# Designing a minibinder against the bacterial ATP synthase epsilon chain

Target, the ATP synthase epsilon chain: MSSATMTTENTFKFALVSPERILMSEDIKMVTVPGDDGDFGVLPNHAPLLSSLRDGIAVILRADGTEEKVFVSGGFADVNDNVCTILAEDAAALSDLDRAALEAEREKTSEHLKMVDEEEHDDLIKRTRLVRKLERIETKLALIA

Starting binder, 83 residues: GSEAPKLLLDIEAVDPDDGDGDVVTIIIWKIEDDDGEEVRYFVMLRKGGEVIFAQIDEEIVKELLELDDPDEILEAVKEVLAQ

Predicted starting complex, target first:
């Protein structure tokens, strides 16, 4: 029996997922992820792996040799059956970040946090959401500086 | 084919065990392979910069999703993650 095996050698499927949507889904050559114990690389046919991630940058190497850098925060990586999925609370390609928009969002978030501290002392969940949002904004601004 | 991980739960709760009541985020994800023959579920608990997660059975997911109170969900998730 002759079987035509049409494989894309040296690639695997990579998906980047946030709670709201899939941000990226494509075949790639390699991704380096910010694991809690240090950066590690995922290559085709990598052994199964589950790893929590620290906030940082995942670096994607595409088949054509170009790189894409993605901010990830609050997530983990799941590698299984030649698929790597990053599931993260917040994720964004650095190329999609807009400094002016981030600076505006920082100002709005800072003012909202100030109002919560002055008028809503007991709303711990709202305060923590705003603090976390501001931390992520500051990190994104630092990464694109 | 392509699979879209599905968000089953995304909530915050106050964790009373850590002094002043730290806020934690709880997320449950469903991941299907291309043809839906393999389904995996993950629960994630995040507190500050720390992420703890585990793969869990569908039965446990159903039990967690039947709870309405974030405080009850948090306690159940803590028990699952302590395993």
């Amino acid at each position: 029996m002759s079987s035509a095996t049409m494989t894309t050698e040296n690639t695997f499927k990579f998906a980047l997922v946030s709670p709201e949507r899939i941000l990226m889904s494509e075949d790639i050559k390699m991704v380096t992820v910010p694991g809690d114990d240090g950066d590690f690389g995922v290559l085709p046919n990598h052994a199964p792996l589950l790893s929590s991630l620290r906030d940082g940058i995942a670096v994607i190497l595409r088949a054509d040799g170009t790189e894409e850098k993605v901010f990830v925060s609050g997530g983990f990586a799941d590698v299984n059956d030649n698929v790597c999925t990053i599931l993260a609370e917040d994720a964004a390609a650095l190329s999609d970040l807009d400094r002016a928009a981030l600076e505006a969002e920082r100002e709005k978030t800072s003012e909202h946090l100030k109002m919560v501290d002055e008028e809503e002392h007991d709303d711990l969940i709202k305060r923590t959401r705003l603090v976390r949002k501001l931390e992520r904004i500051e990190t994104k601004l630092a990464l694109i500086a | 084919g392509s699979e879209a991980p599905k968000l089953l739960l995304d909530i915050e709760a106050v964790d009373p065990d850590d002094g002043d009541g730290d806020v934690v985020t709880i997320i449950i994800w469903k991941i299907e392979d291309d043809d839906g023959e393999e389904v995996r579920y993950f629960v994630m608990l995040r507190k500050g910069g720390e992420v703890i997660f585990a793969q869990i059975d569908e039965e446990i997911v159903k039990e967690l999703l039947e709870l309405d109170d974030p405080d009850e969900i948090l306690e159940a998730v803590k028990e699952v993650l302590a395993q």

The site lay across the target's strands and a neighbouring helical region. On the strand side were nonpolar residues such as Val17, Pro19, Leu50, Phe76 and Leu87, along with the acidic Asp78 and Glu89. The helical side offered Leu124, Ile125, Thr128 and Arg129. The binder met these surfaces mainly with four strands.

All structures and binding effects described here were computed, and none was measured. Each mutant was made from the best design up to that point, called the parent sequence, and compared with it.

## 1. Ser2→Leu/Gly21→Leu

Computed binding stayed about level, so the parent sequence was kept. Leu2, in a binder loop, settled against target Ala15, where serine had made no lasting contact. Leu21 only grazed target Leu124, as glycine had. Elsewhere, binder Asp34 lost its salt bridge to target Lys13, so gains and losses may have cancelled.

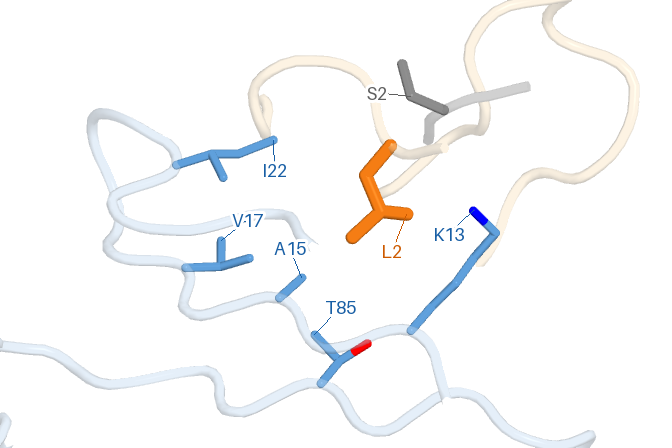
Ser2→Leu near target Lys13, Ala15 and Ile22, with the old side chain gray, the new one orange and target residues blue. Throughout, dashed lines are the polar contacts of just the one model drawn; the text goes by what most predictions agree on, which may be fewer bonds.

## 2. Ser2→Glu/Arg40→Val/Arg46→Lys

This mutant was far less likely to bind, by the model, and was discarded. It could not be placed reliably on the target. The binder's third-strand arginines, 40 and 46, had formed salt bridges with target Asp78 and Glu89 respectively. Valine cannot form one, which offered a possible cause, though any of the substitutions could have contributed.

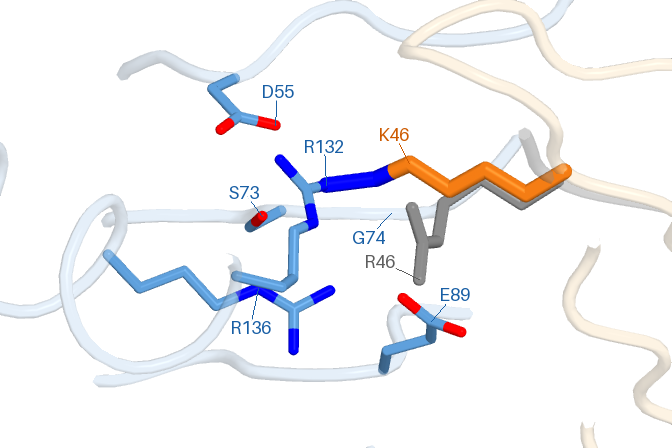
Arg46→Lys with target Glu89, Arg132 and Arg136.

## 3. Ser2→Ile/Glu12→Phe

Computed binding went down, and the parent sequence stood. On the binder's first strand, Glu12 had rested against target Ile125 and paired with Arg129. Phenylalanine touched both but could not form the salt bridge, a plausible cost. Ile2 merely brushed the target.

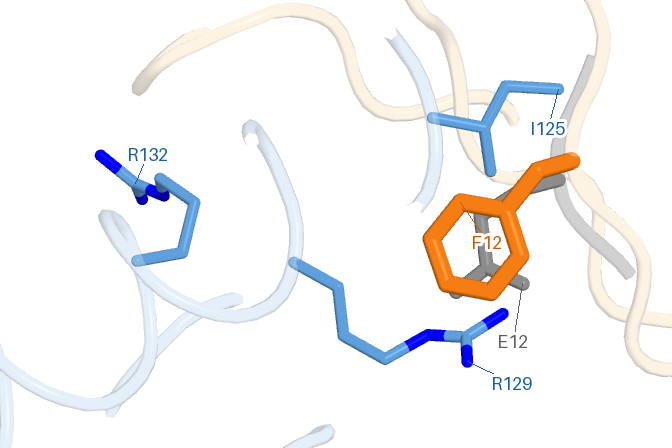
Glu12→Phe beside target Ile125 and Arg129.

## 4. Asp10→Met/Arg46→Tyr

Computed binding went up, and this mutant became the parent sequence. Met10, on the first strand, lay against target Pro19 and Glu89, where aspartate had made no regular contact. Tyr46 gave up the salt bridge to target Glu89 and packed against Gly74 and Arg132. It also removed a positive charge from beside target Arg132 and Arg136, and binder Asp22 now paired with Arg132. Added packing, reduced repulsion or both may have helped.

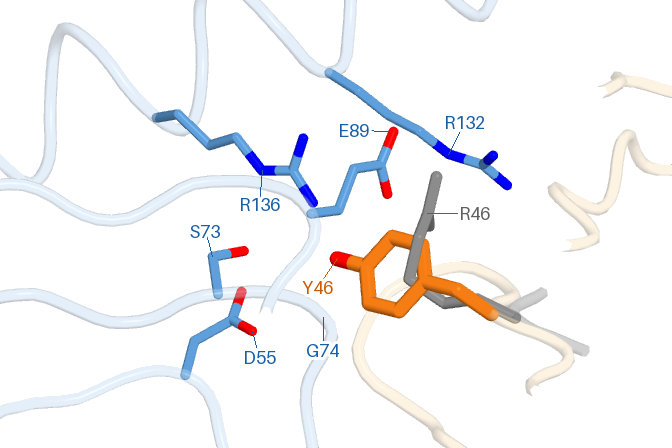
Arg46→Tyr among target Gly74, Glu89, Arg132 and Arg136.

## 5. Glu12→Asp/Ile28→Leu

The model rated this mutant about as likely to bind as the parent sequence, which was retained. Although shorter than glutamate, Asp12 preserved both the packing on target Ile125 and the salt bridge to Arg129. Binder position 28 had no sustained target contact with either side chain.

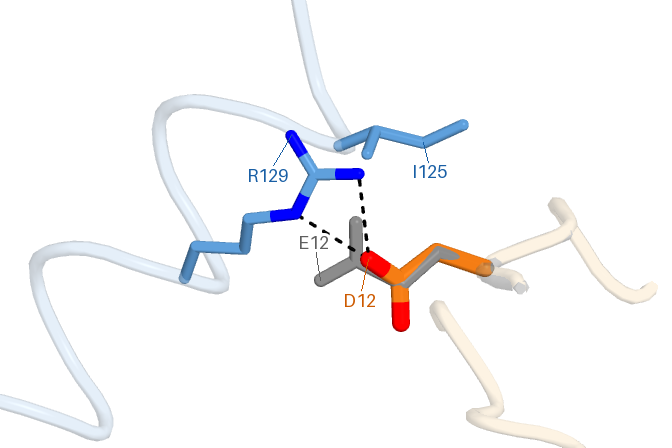
Glu12→Asp with target Ile125 and Arg129.

## 6. Arg40→Lys/Val51→Ile/Phe53→Leu

Computed binding fell sharply, and the mutant was dropped. In the parent sequence, Arg40 had paired with target Asp78, while fourth-strand Val51 and Phe53 together covered target Leu50 to Ser52 and Gly74 to Phe76. Each substitution kept the chemical class but changed the shape. With no dependable model of the complex, the cause remained unclear.

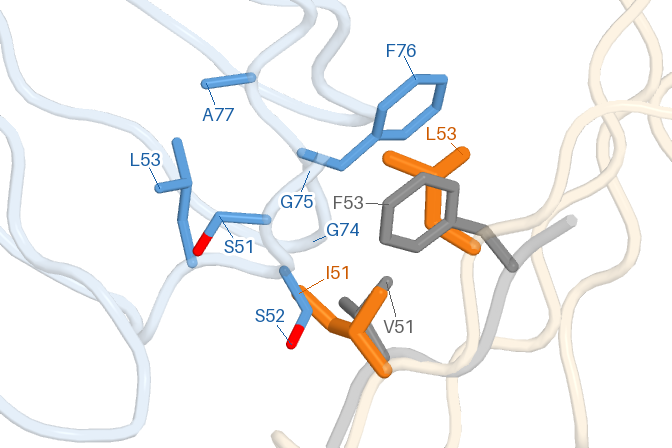
Phe53→Leu and Val51→Ile, laid onto the parent sequence's pose, near target Ser52, Gly74 and Phe76.

## 7. Ala4→Tyr/Thr25→Tyr

By the model, this mutant was much less likely to bind, so it went no further. Binder Ala4, in a loop, had touched target Ile22, and second-strand Thr25 had touched target Glu89. Either site may have lacked room for an aromatic ring, but no trustworthy pose emerged to show this.

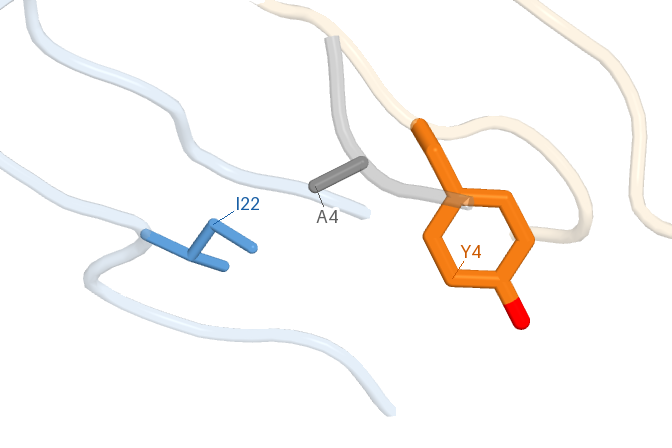
Ala4→Tyr, overlaid on the parent sequence's pose, beside target Ile22.

## 8. Glu12→Trp

This single substitution sent computed binding steeply down and was rejected. The model found no convincing placement for the binder. Tryptophan removed the charge that had paired with target Arg129 and added considerable bulk where glutamate had met Ile125. The position evidently mattered, although the effects of charge and size could not be separated.

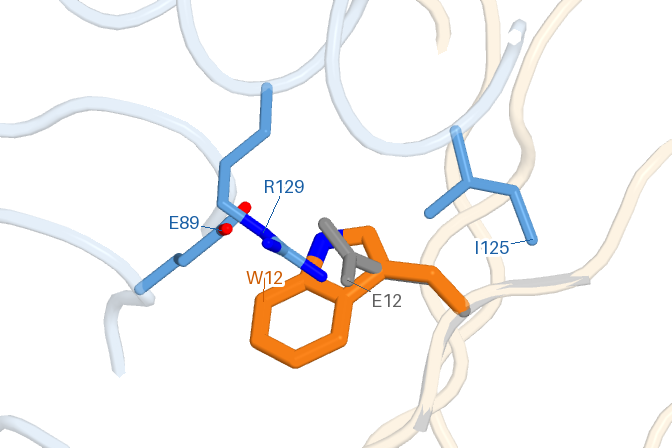
Glu12→Trp, superimposed on the parent sequence's pose, with target Glu89, Ile125 and Arg129.

## 9. Leu7→Ala/Glu12→Thr

A large drop in computed binding left the parent sequence in place. The bound arrangement was uncertain. On the binder's first strand, alanine trimmed the side chain that had covered target Pro19, while the short, neutral threonine could not form a salt bridge with target Arg129. Either change might have been responsible.

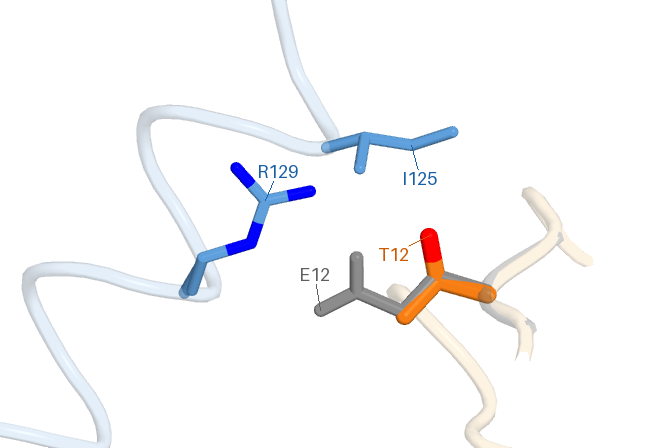
Glu12→Thr, placed on the parent sequence's pose, near target Ile125 and Arg129.

## 10. Gly21→Pro/Ile27→Tyr/Met44→Gln

This mutant was more likely to bind, by the model, and replaced the parent sequence. Loop residue Pro21 packed against target Leu124, which glycine had only skimmed. Second-strand Tyr27 kept isoleucine's contact with target Glu89, added a hydrogen bond to it and reached Pro19. Third-strand Gln44 stayed against target Phe76 and hydrogen-bonded to the backbone of Gly74, where methionine had simply packed. Side chains that both pack and hydrogen-bond seemed to suit this mixed surface, though no substitution was tested alone.

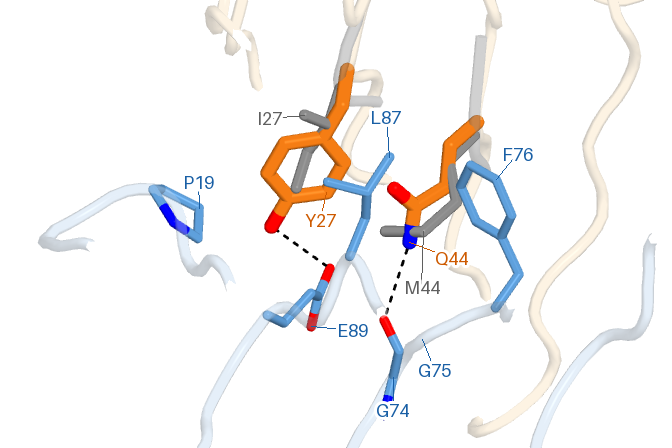
Met44→Gln and Ile27→Tyr with target Pro19, Gly74, Phe76 and Glu89.

## 11. Val23→Trp

Computed binding declined, and valine was kept. Like valine, Trp23 on the second strand packed against target Leu124, Ile125 and Thr128, and it added a hydrogen bond to Thr128. However, the position's backbone hydrogen bond to target Arg132 disappeared, and binder Val14 lost touch with target Ile125. The larger ring may have disturbed the fit against the helix.

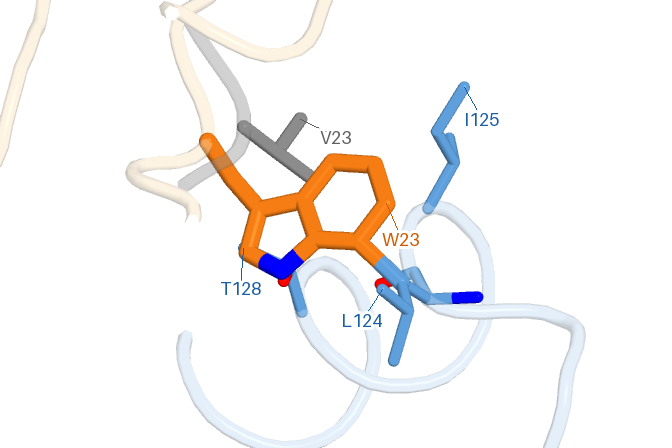
Val23→Trp against target Leu124, Ile125 and Thr128.

## 12. Gly1→Glu/Tyr46→Lys

The model judged this mutant less likely to bind, and it was set aside. Lys46 formed a salt bridge with target Glu89 but lost tyrosine's packing on Arg132 and hydrogen bond to Arg136. A positive charge near those arginines may have been unfavorable despite the new pairing. Glu1 lost glycine's faint contact with target Lys13.

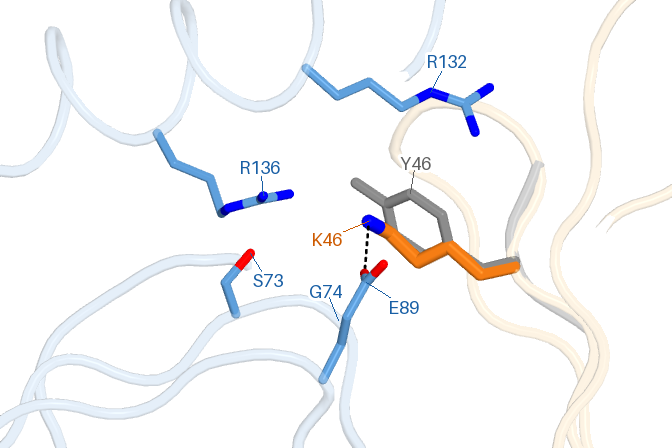
Tyr46→Lys near target Glu89, Arg132 and Arg136.

## 13. Tyr46→Asn

Computed binding rose, making this the new parent sequence. Asparagine gave up tyrosine's contacts with target Arg132 and Arg136 but hydrogen-bonded to Glu89 and the backbone of Gly74. Here one substitution accounted for the gain. A small neutral amide apparently suited these partners, engaging the acid without bringing a positive charge toward the arginines.

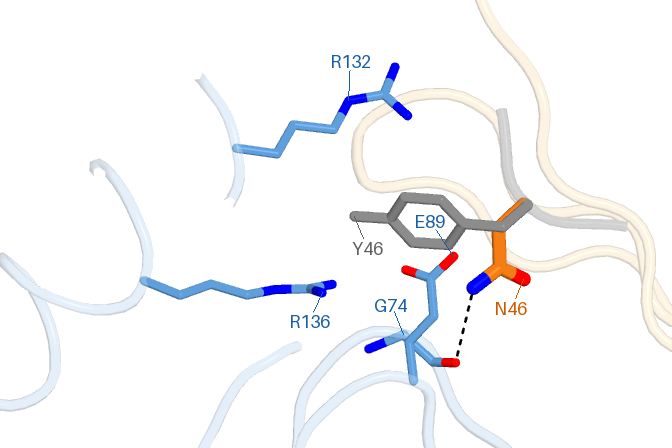
Tyr46→Asn with target Gly74, Glu89, Arg132 and Arg136.

## 14. Glu12→Gln/Gln55→Met

Computed binding hardly moved, and neither substitution was adopted. Gln12 still packed on target Ile125 and replaced the salt bridge to Arg129 with a hydrogen bond. This suggested that a well-placed polar group could serve without a negative charge. Fourth-strand Met55, like the glutamine before it, only just reached target Leu50.

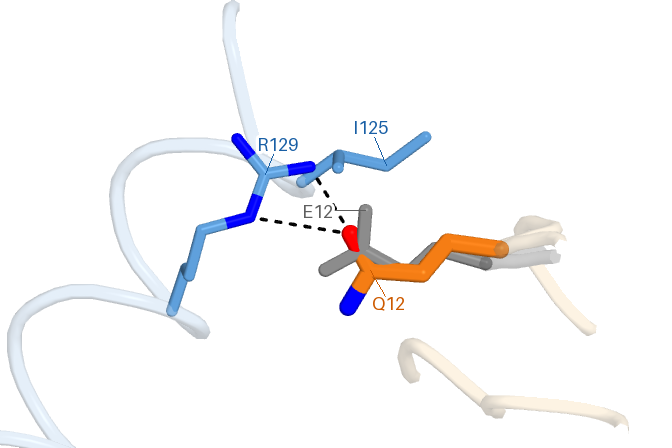
Glu12→Gln next to target Ile125 and Arg129.

## 15. Glu12→Arg/Gln44→Met

This mutant was far less likely to bind, by the model, and was abandoned. The binder adopted a different pose. Arg12 left target Ile125 and Arg129 to pair with Asp78, while Met44 lay against target Val17, away from Gly74 and Phe76. Since earlier parent sequences had carried Met44 in the usual pose, repulsion between binder Arg12 and target Arg129 was the likelier cause.

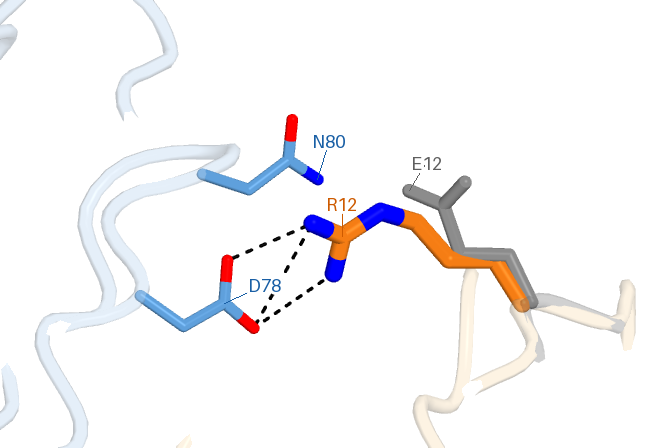
Glu12→Arg near target Asp78 and Asn80, with the old binder laid onto the new pose.

## 16. Arg40→Glu/Gln44→Gly

Computed binding went down by a wide margin, so the parent sequence remained. Glu40 put a negative charge beside target Asp78, turning an attraction into a likely repulsion. Gly44 had no side chain to pack on target Phe76 or hydrogen-bond to Gly74. Binder Tyr27 and Asn46 also lost hydrogen bonds, suggesting that the disruption had spread.

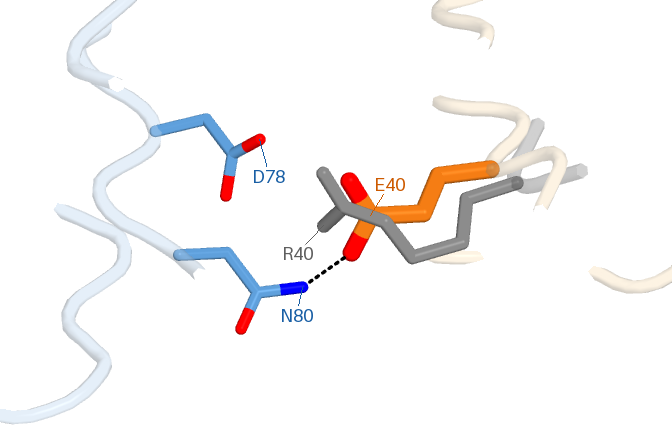
Arg40→Glu with target Asp78 and Asn80.

## 17. Ser2→Gly/Gly48→Lys

The modelled likelihood of binding was essentially unchanged, as was the parent sequence. Neither loop position had held a steady contact. Afterward, binder Gly2 and Lys48 only brushed target Lys13 and Arg132 respectively, consistent with positions at the fringe of the interface.

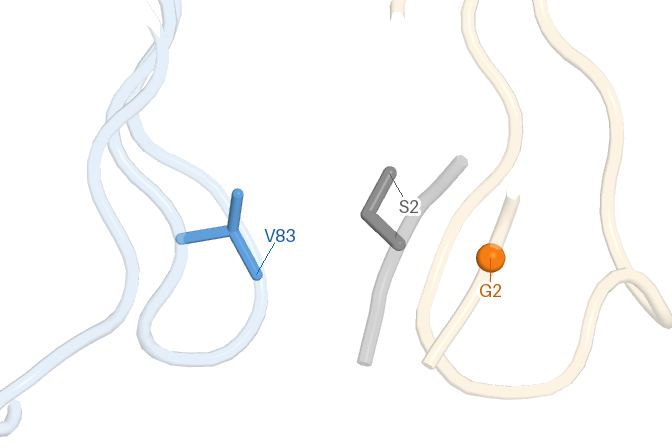
Ser2→Gly with target Val83.

## 18. Val23→Tyr/Ile31→Lys

Computed binding slipped, and the mutant was not carried forward. Tyr23 kept contact with target Ile125 and Thr128 but lost Leu124. Second-strand Lys31 touched target Asp78 as isoleucine had, adding a salt bridge to it and a hydrogen bond to Thr85. The earlier tryptophan result pointed toward the ring at position 23, although a cost from lysine could not be excluded.

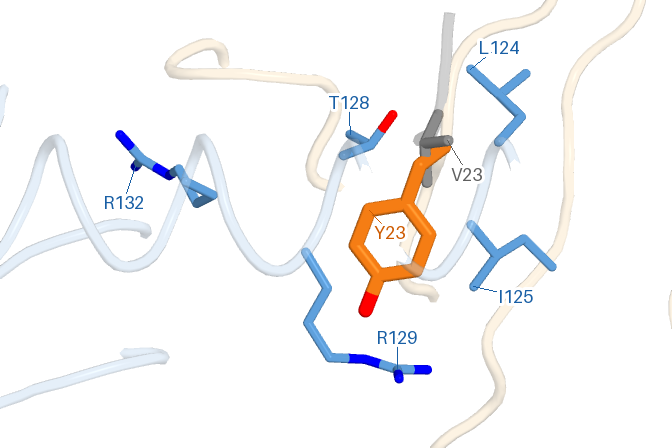
Val23→Tyr beside target Leu124, Ile125 and Thr128.

## 19. Leu45→Met/Phe53→Pro

By the model, this mutant was more likely to bind, and it became the parent sequence. Pro53 kept phenylalanine's contacts with target Leu50 and Phe76 but lost Ser51 and Ser52. Third-strand position 45 made no lasting target contact before or after, while binder Ile31 gained one with target Thr85. These contacts did not clearly explain the improvement.

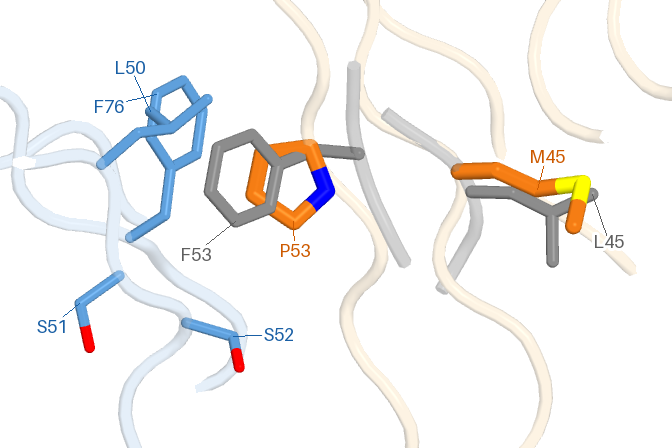
Phe53→Pro and Leu45→Met, with target Leu50, Ser51, Ser52 and Phe76.

## The final design and what the target favored

Mutant 19 was the best design overall. It had a confidently modelled interface, and its computed binding was far above that of the start. It carried Asp10→Met/Gly21→Pro/Ile27→Tyr/Met44→Gln/Leu45→Met/Arg46→Asn/Phe53→Pro.

Final binder: GSEAPKLLLMIEAVDPDDGDPDVVTIYIWKIEDDDGEEVRYFVQMNKGGEVIPAQIDEEIVKELLELDDPDEILEAVKEVLAQ

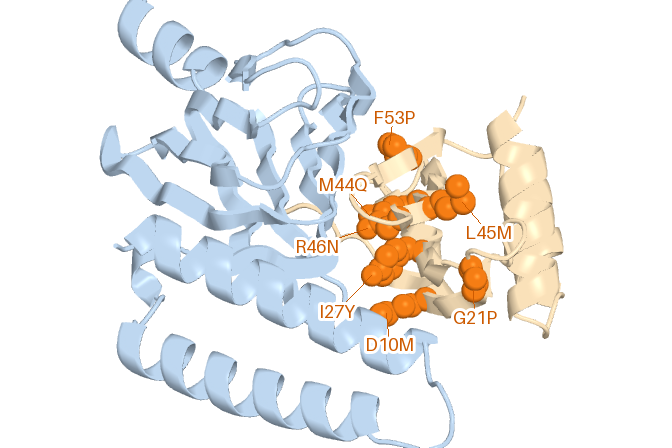
The whole final complex, with the target pale blue, the binder pale orange and side chains that differ from the start as orange spheres.

The predictions favored nonpolar cover over the target's strand face. Binder Pro5, Leu7, Met10, Trp29, Phe42, Val51 and Pro53 supplied it, with Trp29 spanning target Val17, Pro19, Phe76 and Leu87, although none of these was tested alone. Against target Leu124, Ile125 and Thr128, compact side chains were preferred: Val14, Pro21 and especially Val23, where aromatic replacements fared worse.

Around target Gly74 and Glu89, the predictions favored neutral hydrogen-bonding residues: binder Tyr27, Gln44 and, most clearly, Asn46. Binder position 12 did best with Glu, Asp or Gln facing target Arg129. Arg40 opposite target Asp78 appeared worth keeping, since every mutant that replaced it fell sharply in computed binding, though always alongside other substitutions.

The predictions argued against aromatic rings at binder positions 12 and 23, positive charge at 12 or 46, and negative charge at 40.